Designing a nanobody against the ribonuclease P protein component from Terriglobales

The site on this protein is a mostly helical surface where hydrophobic side chains and small residues lie beside charges of both signs. A binder has to cover the nonpolar parts while leaving the charged groups with partners or access to water. Here a 121-residue nanobody is mutated against that surface. All structures and binding outcomes below come from modelling, and none from experiment.

Target sequence, possibly one domain of the protein: MSAVPRDQHTFHGYSKEFRLRKHADYDRVYKQGRRQFSQNMTFFVLNRDISGAEPRSVRIGITVGRALGGAVDRNRIKRRMREAVRSGIGLLDPENLPLDIVINPKKPVMKQPFEKLCSEVARGFIQIATQAHAR

Starting nanobody: QVQLQESGGGLVQPGGSLRLSCAASGRLLNILAASWFRQAPGKEREFVAVAAFDDGDTFYADSVQGRFTVSRDDAKNTVYLQMNSLKPEDTAVYYCAILARDPYGRTSLYWGQGTQVTVSS

Co-folded model of the target and the binder:
Amino acid sequence: MSAVPRDQHTFHGYSKEFRLRKHADYDRVYKQGRRQFSQNMTFFVLNRDISGAEPRSVRIGITVGRALGGAVDRNRIKRRMREAVRSGIGLLDPENLPLDIVINPKKPVMKQPFEKLCSEVARGFIQIATQAHAR
Amino acid sequence: QVQLQESGGGLVQPGGSLRLSCAASGRLLNILAASWFRQAPGKEREFVAVAAFDDGDTFYADSVQGRFTVSRDDAKNTVYLQMNSLKPEDTAVYYCAILARDPYGRTSLYWGQGTQVTVSS
């Protein structure tokens, strides 16, 4: 009972507490984080120092580059990526994984079935979490 | 409303095997990925295994690598954890999580209730 998610019948998705929002935090991840490449996206990952007041939860941001299209296309890509993150974030135990992650989708993401994006995000998260737990 | 229930837990001797099942009681369209976690008394919940089923990627905690295997049966809406060469350290409550499409086409993560595995001589 104690280790089971608080509300098993209610999905706790990609809520505000799991979002990387500040520009400075994105910059830090790009400058200091490691890169993890995948077929349709790149993950940038930075372990967060939790010795201070920073939360233990994962924070995830999505940046859709201008090369991927006009505003309509980029907004659609961002919505699809947010849904993929929302669907897979629970595989990470997100309240106990102090990482900052930025996801940069690549152009082929526009042509992929949504289930493929979900699987790729899930795989990426699992690889990231496994590496974090090995430390 | 989809609910998951683990089964197949129990008491087993060291070196033995168990196969845990995680079955959905409602309608799912397909299973995309699944993970297993466990929690021993007095310890934090730990990751055990995960599979992404569309491309066959799997990852296992070092403590179970080579002994445990995750699989699925989409026709039965069921995910499995095959556990071989069991050790006393594997004693825990095991939880499954399944990433799947619901009847409305949304992709969601569903959690099971847990099943006890006890490895004791």
């Amino acid at each position: 009972m104690s280790a089971v998610p608080r509300d098993q019948h209610t999905f706790h998705g990609y809520s505000k507490e799991f979002r990387l929002r500040k520009h400075a935090d994105y910059d830090r991840v790009y400058k200091q984080g490691r890169r993890q490449f995948s077929q349709n996206m790149t993950f940038f990952v930075l372990n967060r120092d939790i010795s201070g007041a920073e939360p233990r939860s994962v924070r995830i941001g999505i940046t859709v580059g201008r090369a991927l299209g006009g505003a309509v296309d980029r907004n659609r890509i961002k919505r699809r990526m947010r849904e993929a993150v929302r669907s897979g974030i629970g595989l990470l135990d997100p309240e106990n994984l102090p990482l900052d992650i930025v996801i940069n989708p690549k152009k082929p993401v526009m042509k992929q079935p949504f289930e493929k994006l979900c699987s790729e995000v899930a795989r990426g998260f699992i690889q990231i979490a496994t590496q974090a737990h090995a430390r | 409303q989809v609910q998951l229930q683990e089964s197949g837990g129990g008491l087993v001797q060291p070196g033995g095997s168990l196969r845990l099942s995680c079955a959905a009681s409602g309608r799912l369209l397909n299973i995309l990925a699944a993970s297993w976690f466990r929690q021993a008394p007095g310890k934090e919940r730990e990751f055990v295994a995960v599979a992404a089923f569309d491309d066959g990627d799997t990852f296992y905690a070092d403590s179970v690598q080579g002994r445990f295997t995750v699989s699925r049966d989409d026709a039965k809406n069921t995910v499995y954890l095959q556990m071989n060469s069991l050790k006393p350290e594997d004693t825990a409550v095991y939880y499954c999580a399944i990433l799947a499409r619901d009847p409305y086409g949304r992709t969601s993560l569903y959690w099971g209730q847990g099943t006890q595995v006890t490895v004791s001589s």

Residues are numbered sequentially along each chain, with no antibody numbering scheme. Every mutation is in the binder, and each mutant is made from, and compared with, the best design so far.

The first mutant is Leu99→Met/Leu109→Ile, both in CDR3. Leu99 rests against the target's Ser87, and Leu109 against its Gly90 and Leu91. The pair is predicted to impair binding and is dropped. Met99 contacts the target's Leu91 and Ala122, while Ile109 takes over Ser87 and keeps Leu91. Both positions stay hydrophobic, so shape is the likely problem, though neither mutation can be blamed individually.

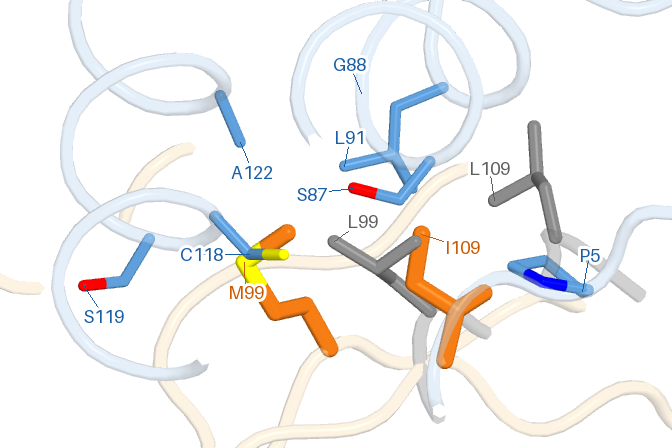
Leu99→Met/Leu109→Ile near target Ser87, Leu91 and Ala122, with old side chains gray, new ones orange and target residues blue. In every panel, a dashed line is a polar contact in that particular model; some don't hold up in repeat predictions, and the text doesn't count them.

Ser35→Tyr/Leu109→Tyr replaces a CDR1 serine that grazes the target's Leu91, along with the leucine covering Gly90 and Leu91. Predicted affinity falls sharply, and both mutations are discarded. The model cannot place this binder reliably. Two aromatic rings may be too much bulk around the same target leucine.

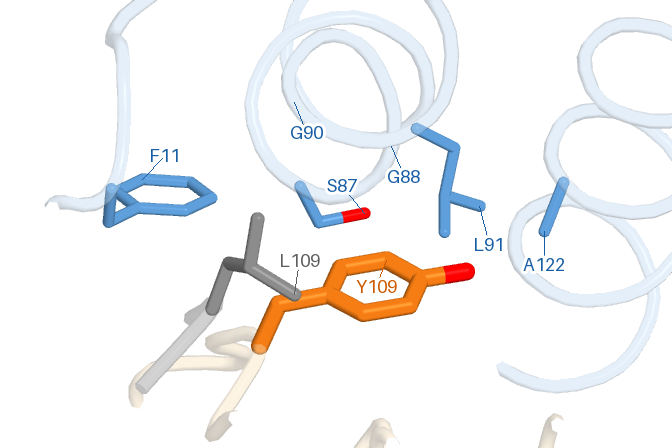
Leu109→Tyr beside target Ser87, Gly90 and Leu91.

Leu99→Thr changes only the CDR3 residue lying on the target's Ser87. It is expected to hurt, so leucine stays. No dependable binding pose emerges. Threonine is shorter, more polar and branched next to the backbone, and it may fill this space less well than leucine.

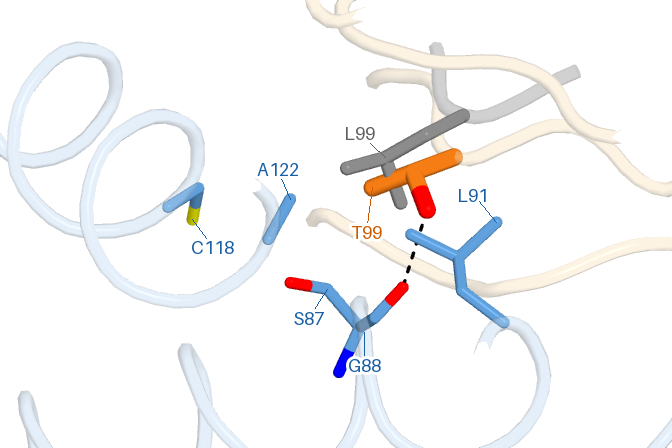
Leu99→Thr with target Ser87, Leu91 and Cys118.

Asn30→Arg alters a CDR1 residue that has no consistent contact with the target. Predicted affinity rises greatly, and this mutant becomes the best design so far. Arg30 forms a salt bridge with the target's Glu115, which already pairs with the binder's Arg101 in the starting design. Elsewhere, binder Phe47 meets target Leu92, and binder Asp57 loses its salt bridge to target Arg123. The gain probably comes from a long, positive side chain reaching a carboxylate that asparagine could not.

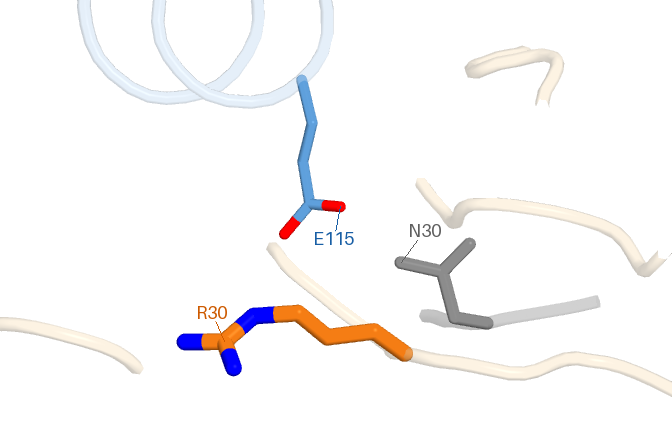
Asn30→Arg and target Glu115.

In Ala52→His/Thr107→Lys, the CDR2 alanine lightly touches the target's Arg123 and Ile126, and the CDR3 threonine now sits against its Phe114 and Cys118. The combination is predicted to be strongly deleterious and is set aside. The modelled complex is too uncertain to read contacts from. Histidine could crowd its site, or lysine could bring a charge onto a nonpolar patch, and the two effects cannot be separated.

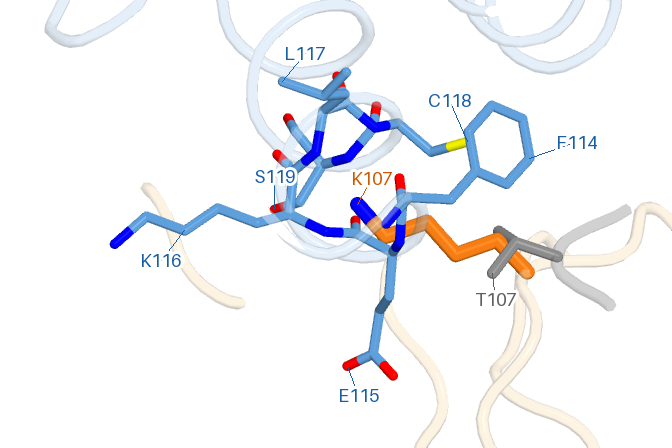
Thr107→Lys near target Phe114, Glu115 and Cys118, with the mutant laid onto the earlier design's pose.

Ala52→Ser/Leu109→Val changes the same alanine together with the leucine on the target's Gly90 and Leu91. This is expected to hurt badly, and neither is kept. The binder shifts, leaving Ser52 just brushing target Ile126 and Val109 against Gly88, Gly90 and Leu91. Framework residues find new partners, including a salt bridge from Arg45 to target Asp93, but CDR1 loses its packing on target Glu115 and Leu91. The new contacts apparently do not make up for the old.

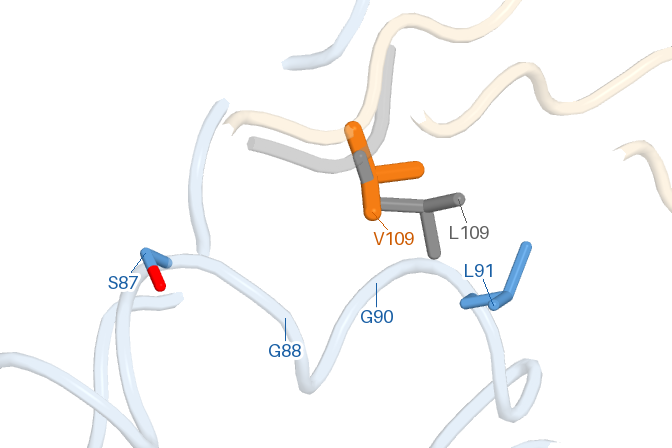
Leu109→Val near target Gly88, Gly90 and Leu91, with the old binder laid onto the new pose.

Leu109→Val alone shortens the side chain over the target's Gly90 and Leu91 by one carbon. Predicted affinity drops steeply, so Leu109 remains. The model settles on no trustworthy pose. Valine is therefore enough to cause a large predicted loss in this background, perhaps because this arrangement of the binder depends on leucine's reach.

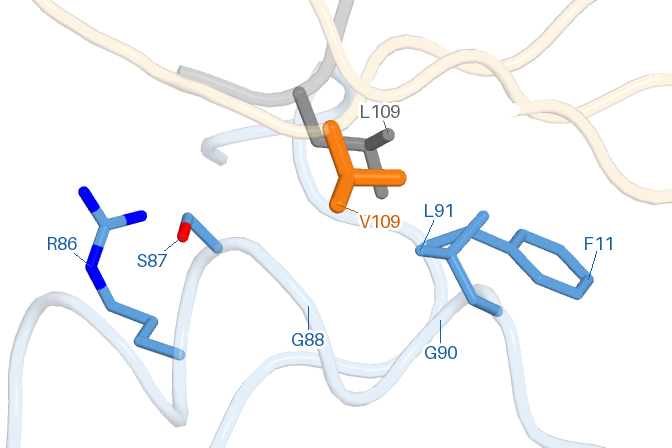
Leu109→Val with target Ser87, Gly90 and Leu91.

Leu32→Val/Ala97→Val changes a CDR1 leucine lying against the target's Glu115 and Ser119, and a CDR3 alanine at the edge of its Leu91. The mutant is predicted to impair binding severely and is not carried forward. Val32 only skims target Ser119, and Val97 only skims Gly90 and Leu91. Binder Asp57 gains contact with target Arg123, but Phe47 leaves target Leu92 and Asp54 loses its hydrogen bond to Ser119. Lost packing at position 32 is a plausible cause, although Val97 may contribute.

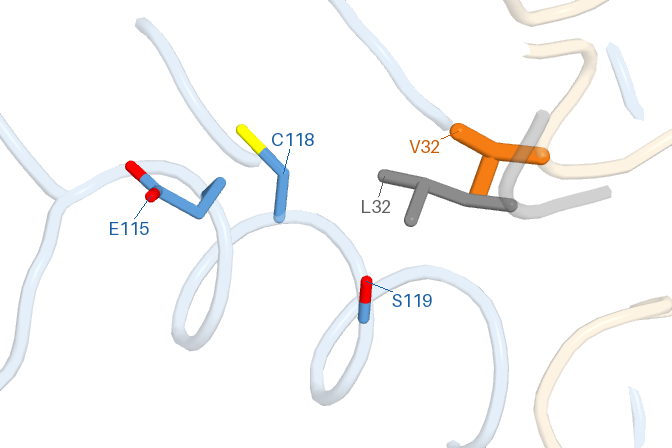
Leu32→Val beside target Glu115, Cys118 and Ser119.

Leu29→Ser makes a CDR1 position polar where the leucine has no lasting target contact. The mutation is predicted to be deleterious and is dropped. Serine makes no steady contact either, and neighbouring Arg30 gains some packing against target Glu115. These contacts do not explain the loss, though leucine may support the loop's shape from within the binder.

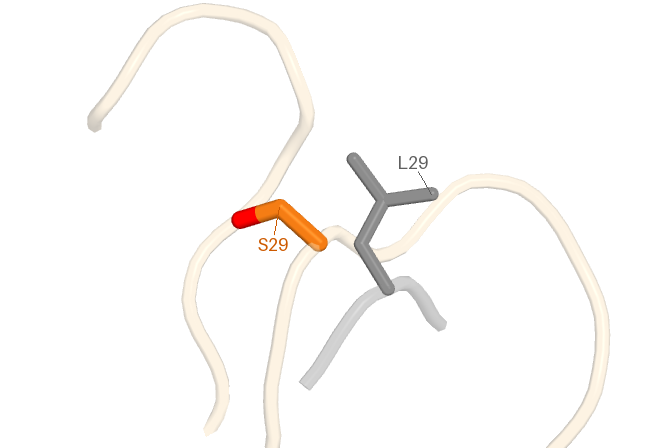
Leu29→Ser, with the old binder laid onto the new pose and no target residue close enough to draw.

Ala33→Leu enlarges a CDR1 residue that contacts the target's Leu91. It is predicted to improve binding and joins Arg30 in the best design so far. The pose shifts, and Leu33 lies against target Arg123. Binder Phe37 now covers target Leu91, Phe47 moves from target Leu92 to Ile126, and Asp57 regains its salt bridge with Arg123. Binder Ser35 gives up its packing and backbone hydrogen bond with Leu91. The benefit seems to come from reseating the interface so that two framework rings each meet a hydrophobic partner.

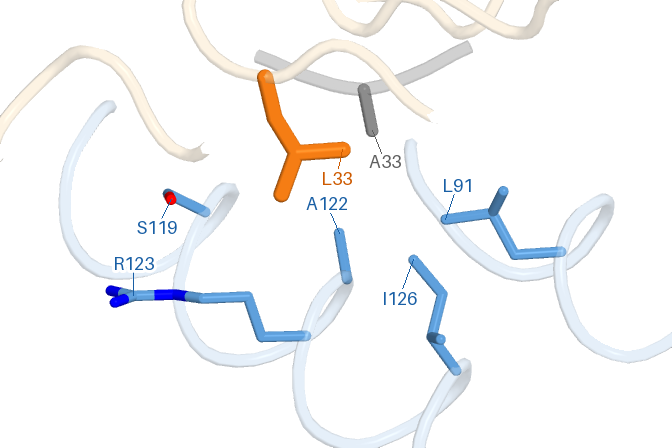
Ala33→Leu among target Leu91, Ala122, Arg123 and Ile126.

Leu109→Val is now made in the Leu33 background, where the leucine still covers the target's Gly90 and Leu91. It is predicted to be neutral, and the best design so far keeps leucine. Val109 contacts target Gly88 and Leu91 and forms a backbone-to-backbone hydrogen bond with Ser87. Binder Trp111 gains a hydrogen bond to the backbone of target Gly90, while Phe37 loses Leu91. The new bonds may offset the lost packing. A mutation's predicted cost can thus change greatly with the surrounding design.

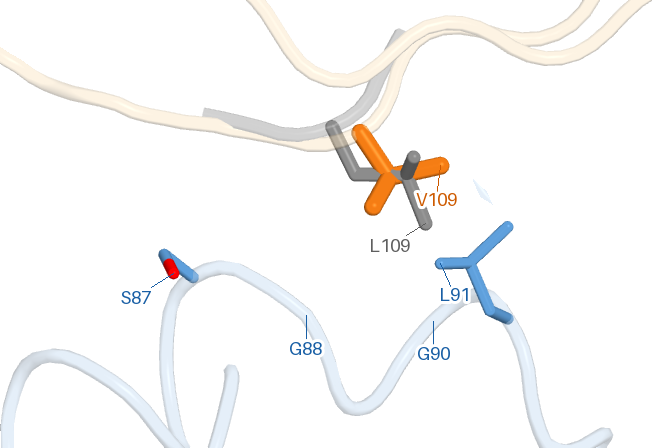
Leu109→Val with target Ser87, Gly88, Gly90 and Leu91.

Ser35→Asp puts a charge where serine makes glancing contact with the target's Leu91 and Ile126. Predicted affinity falls, and Ser35 is retained. Asp35 presses against Ile126, while binder Phe37 loses target Leu91 and Ala52 loses target Arg123. A carboxylate beside hydrophobic residues probably gives up water without gaining a polar partner.

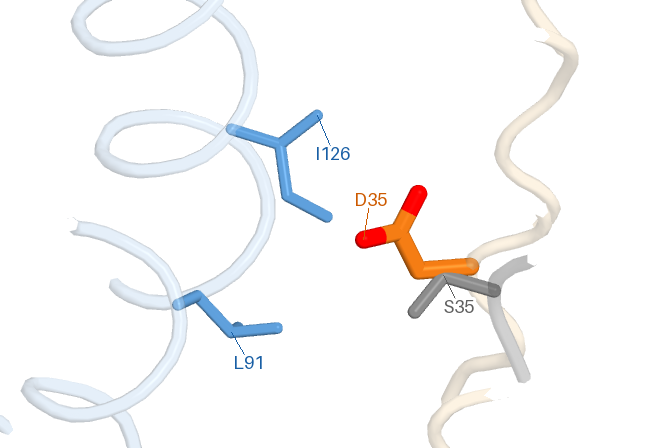
Ser35→Asp near target Leu91 and Ile126.

Leu109→Lys exchanges the leucine on the target's Gly90 and Leu91 for a long, charged side chain. This is expected to hurt a great deal and is discarded. The model gives no convincing placement of the binder. Since valine is tolerated in this same background, the likely trouble is lysine's charge or extra length over a nonpolar patch.

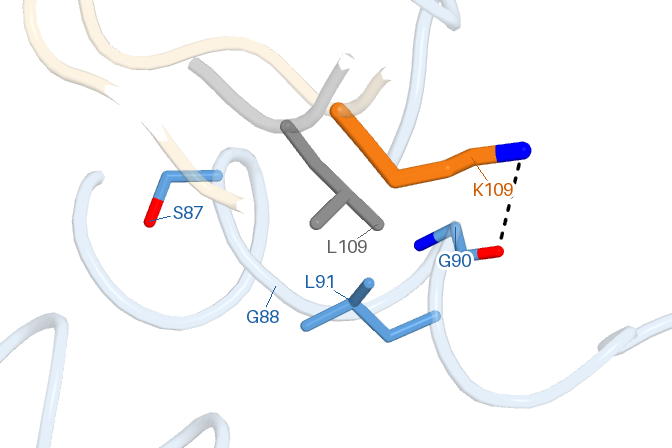
Leu109→Lys with target Ser87, Gly90 and Leu91.

Arg101→Leu replaces the CDR3 arginine that forms a salt bridge with the target's Glu115. Predicted affinity is essentially unchanged, and arginine stays. Leu101 still lies against Glu115, without the charge pairing. With binder Arg30 available to the same glutamate, a second positive charge may add little beyond the packing that leucine also supplies.

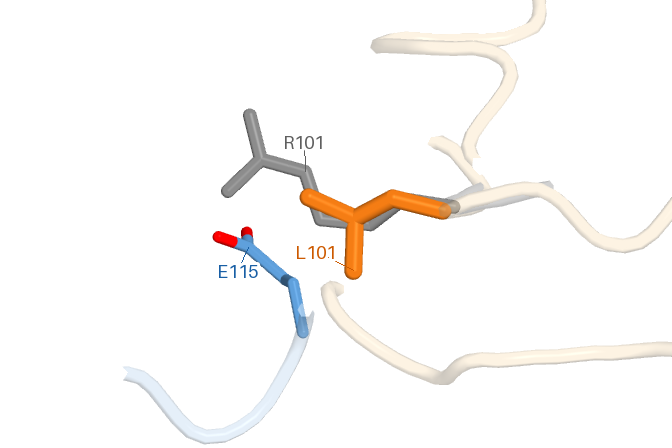
Arg101→Leu and target Glu115.

Ala52→Pro changes the CDR2 alanine, which in this pose rests on the target's Arg123. The mutation is predicted to be neutral and is not adopted. Proline keeps that contact, and binder Leu33 gains target Ala122. Binder Asp55 switches its salt bridge from target Arg123 to Lys116, and Asp57 trades its salt bridge with Arg123 for a hydrogen bond involving the backbone. These gains and losses appear to cancel.

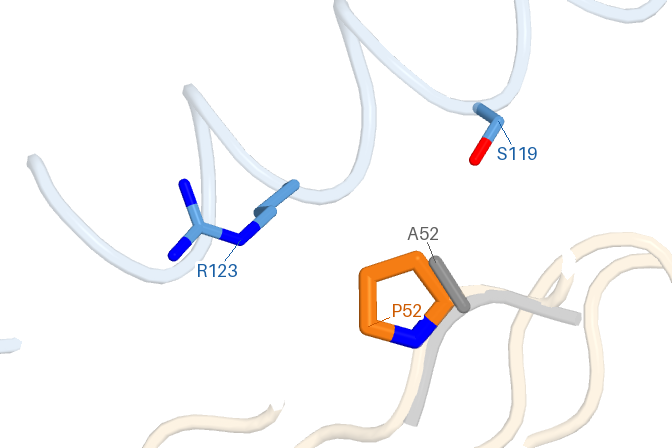
Ala52→Pro near target Ser119 and Arg123.

Asp54→Asn/Thr107→Ile spans CDR2 and CDR3. Asp54 only brushes the target's Lys116, Ser119 and Arg123, while Thr107 contacts its Ser87 and Cys118 and has a backbone hydrogen bond with Arg86. The pair is predicted to be beneficial, and both mutations are kept. Asn54 hydrogen-bonds to Ser119. Ile107 retains the bond with Arg86 and lies against Phe114, Glu115 and Cys118. Binder Asp55 moves its salt bridge from target Arg123 to Lys116, Leu33 gains Ala122, and Phe59 gains Arg123 as Ala52 loses it. A neutral amide facing a hydroxyl and a larger hydrophobe on a nonpolar patch are both plausible gains, but neither is tested alone.

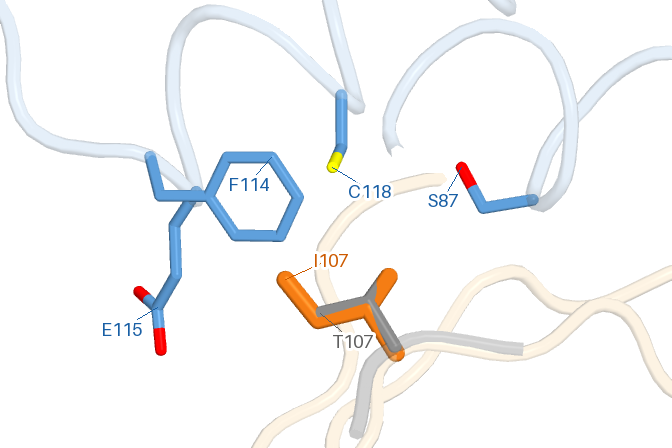
Thr107→Ile with target Ser87, Phe114, Glu115 and Cys118.

The best design overall carries Asn30→Arg/Ala33→Leu/Asp54→Asn/Thr107→Ile. It is predicted to bind far better than the starting nanobody, and its interface is modelled with confidence.

Its sequence: QVQLQESGGGLVQPGGSLRLSCAASGRLLRILLASWFRQAPGKEREFVAVAAFNDGDTFYADSVQGRFTVSRDDAKNTVYLQMNSLKPEDTAVYYCAILARDPYGRISLYWGQGTQVTVSS

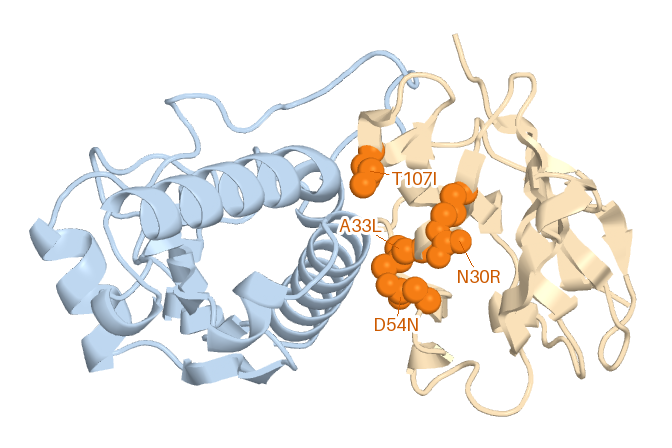
The whole final complex, with the target pale blue, the binder pale orange and side chains that differ from the start as orange spheres.

For this target, the predictions favor a hydrophobic core of contacts edged with matched charges. The clearest gain is an arginine at binder position 30 pairing with target Glu115, after which the charge at position 101 appears dispensable. Leucine at 33 suits target Ala122 and Arg123, in a pose where binder Phe37 and Phe47 cover target Leu91 and Ile126. In CDR3, the favored residues are leucine at 99 against target Ser87 and Cys118, and leucine at 109 over Gly90 and Leu91. Isoleucine at 107, against target Phe114 and Cys118, and asparagine at 54, bonded to target Ser119, are favored as a pair. Binder Asp55 and Asp57 complement target Lys116 and Arg123, although their charges are not tested directly.

The predictions argue against aspartate at binder position 35, lysine at 109, threonine at 99 and serine at 29, even though that last position makes no steady target contact. Valine at 109 is tolerated only in the design with Leu33. Tyrosines at 35 and 109, histidine at 52 with lysine at 107, and valines at 32 and 97 are disfavored as combinations.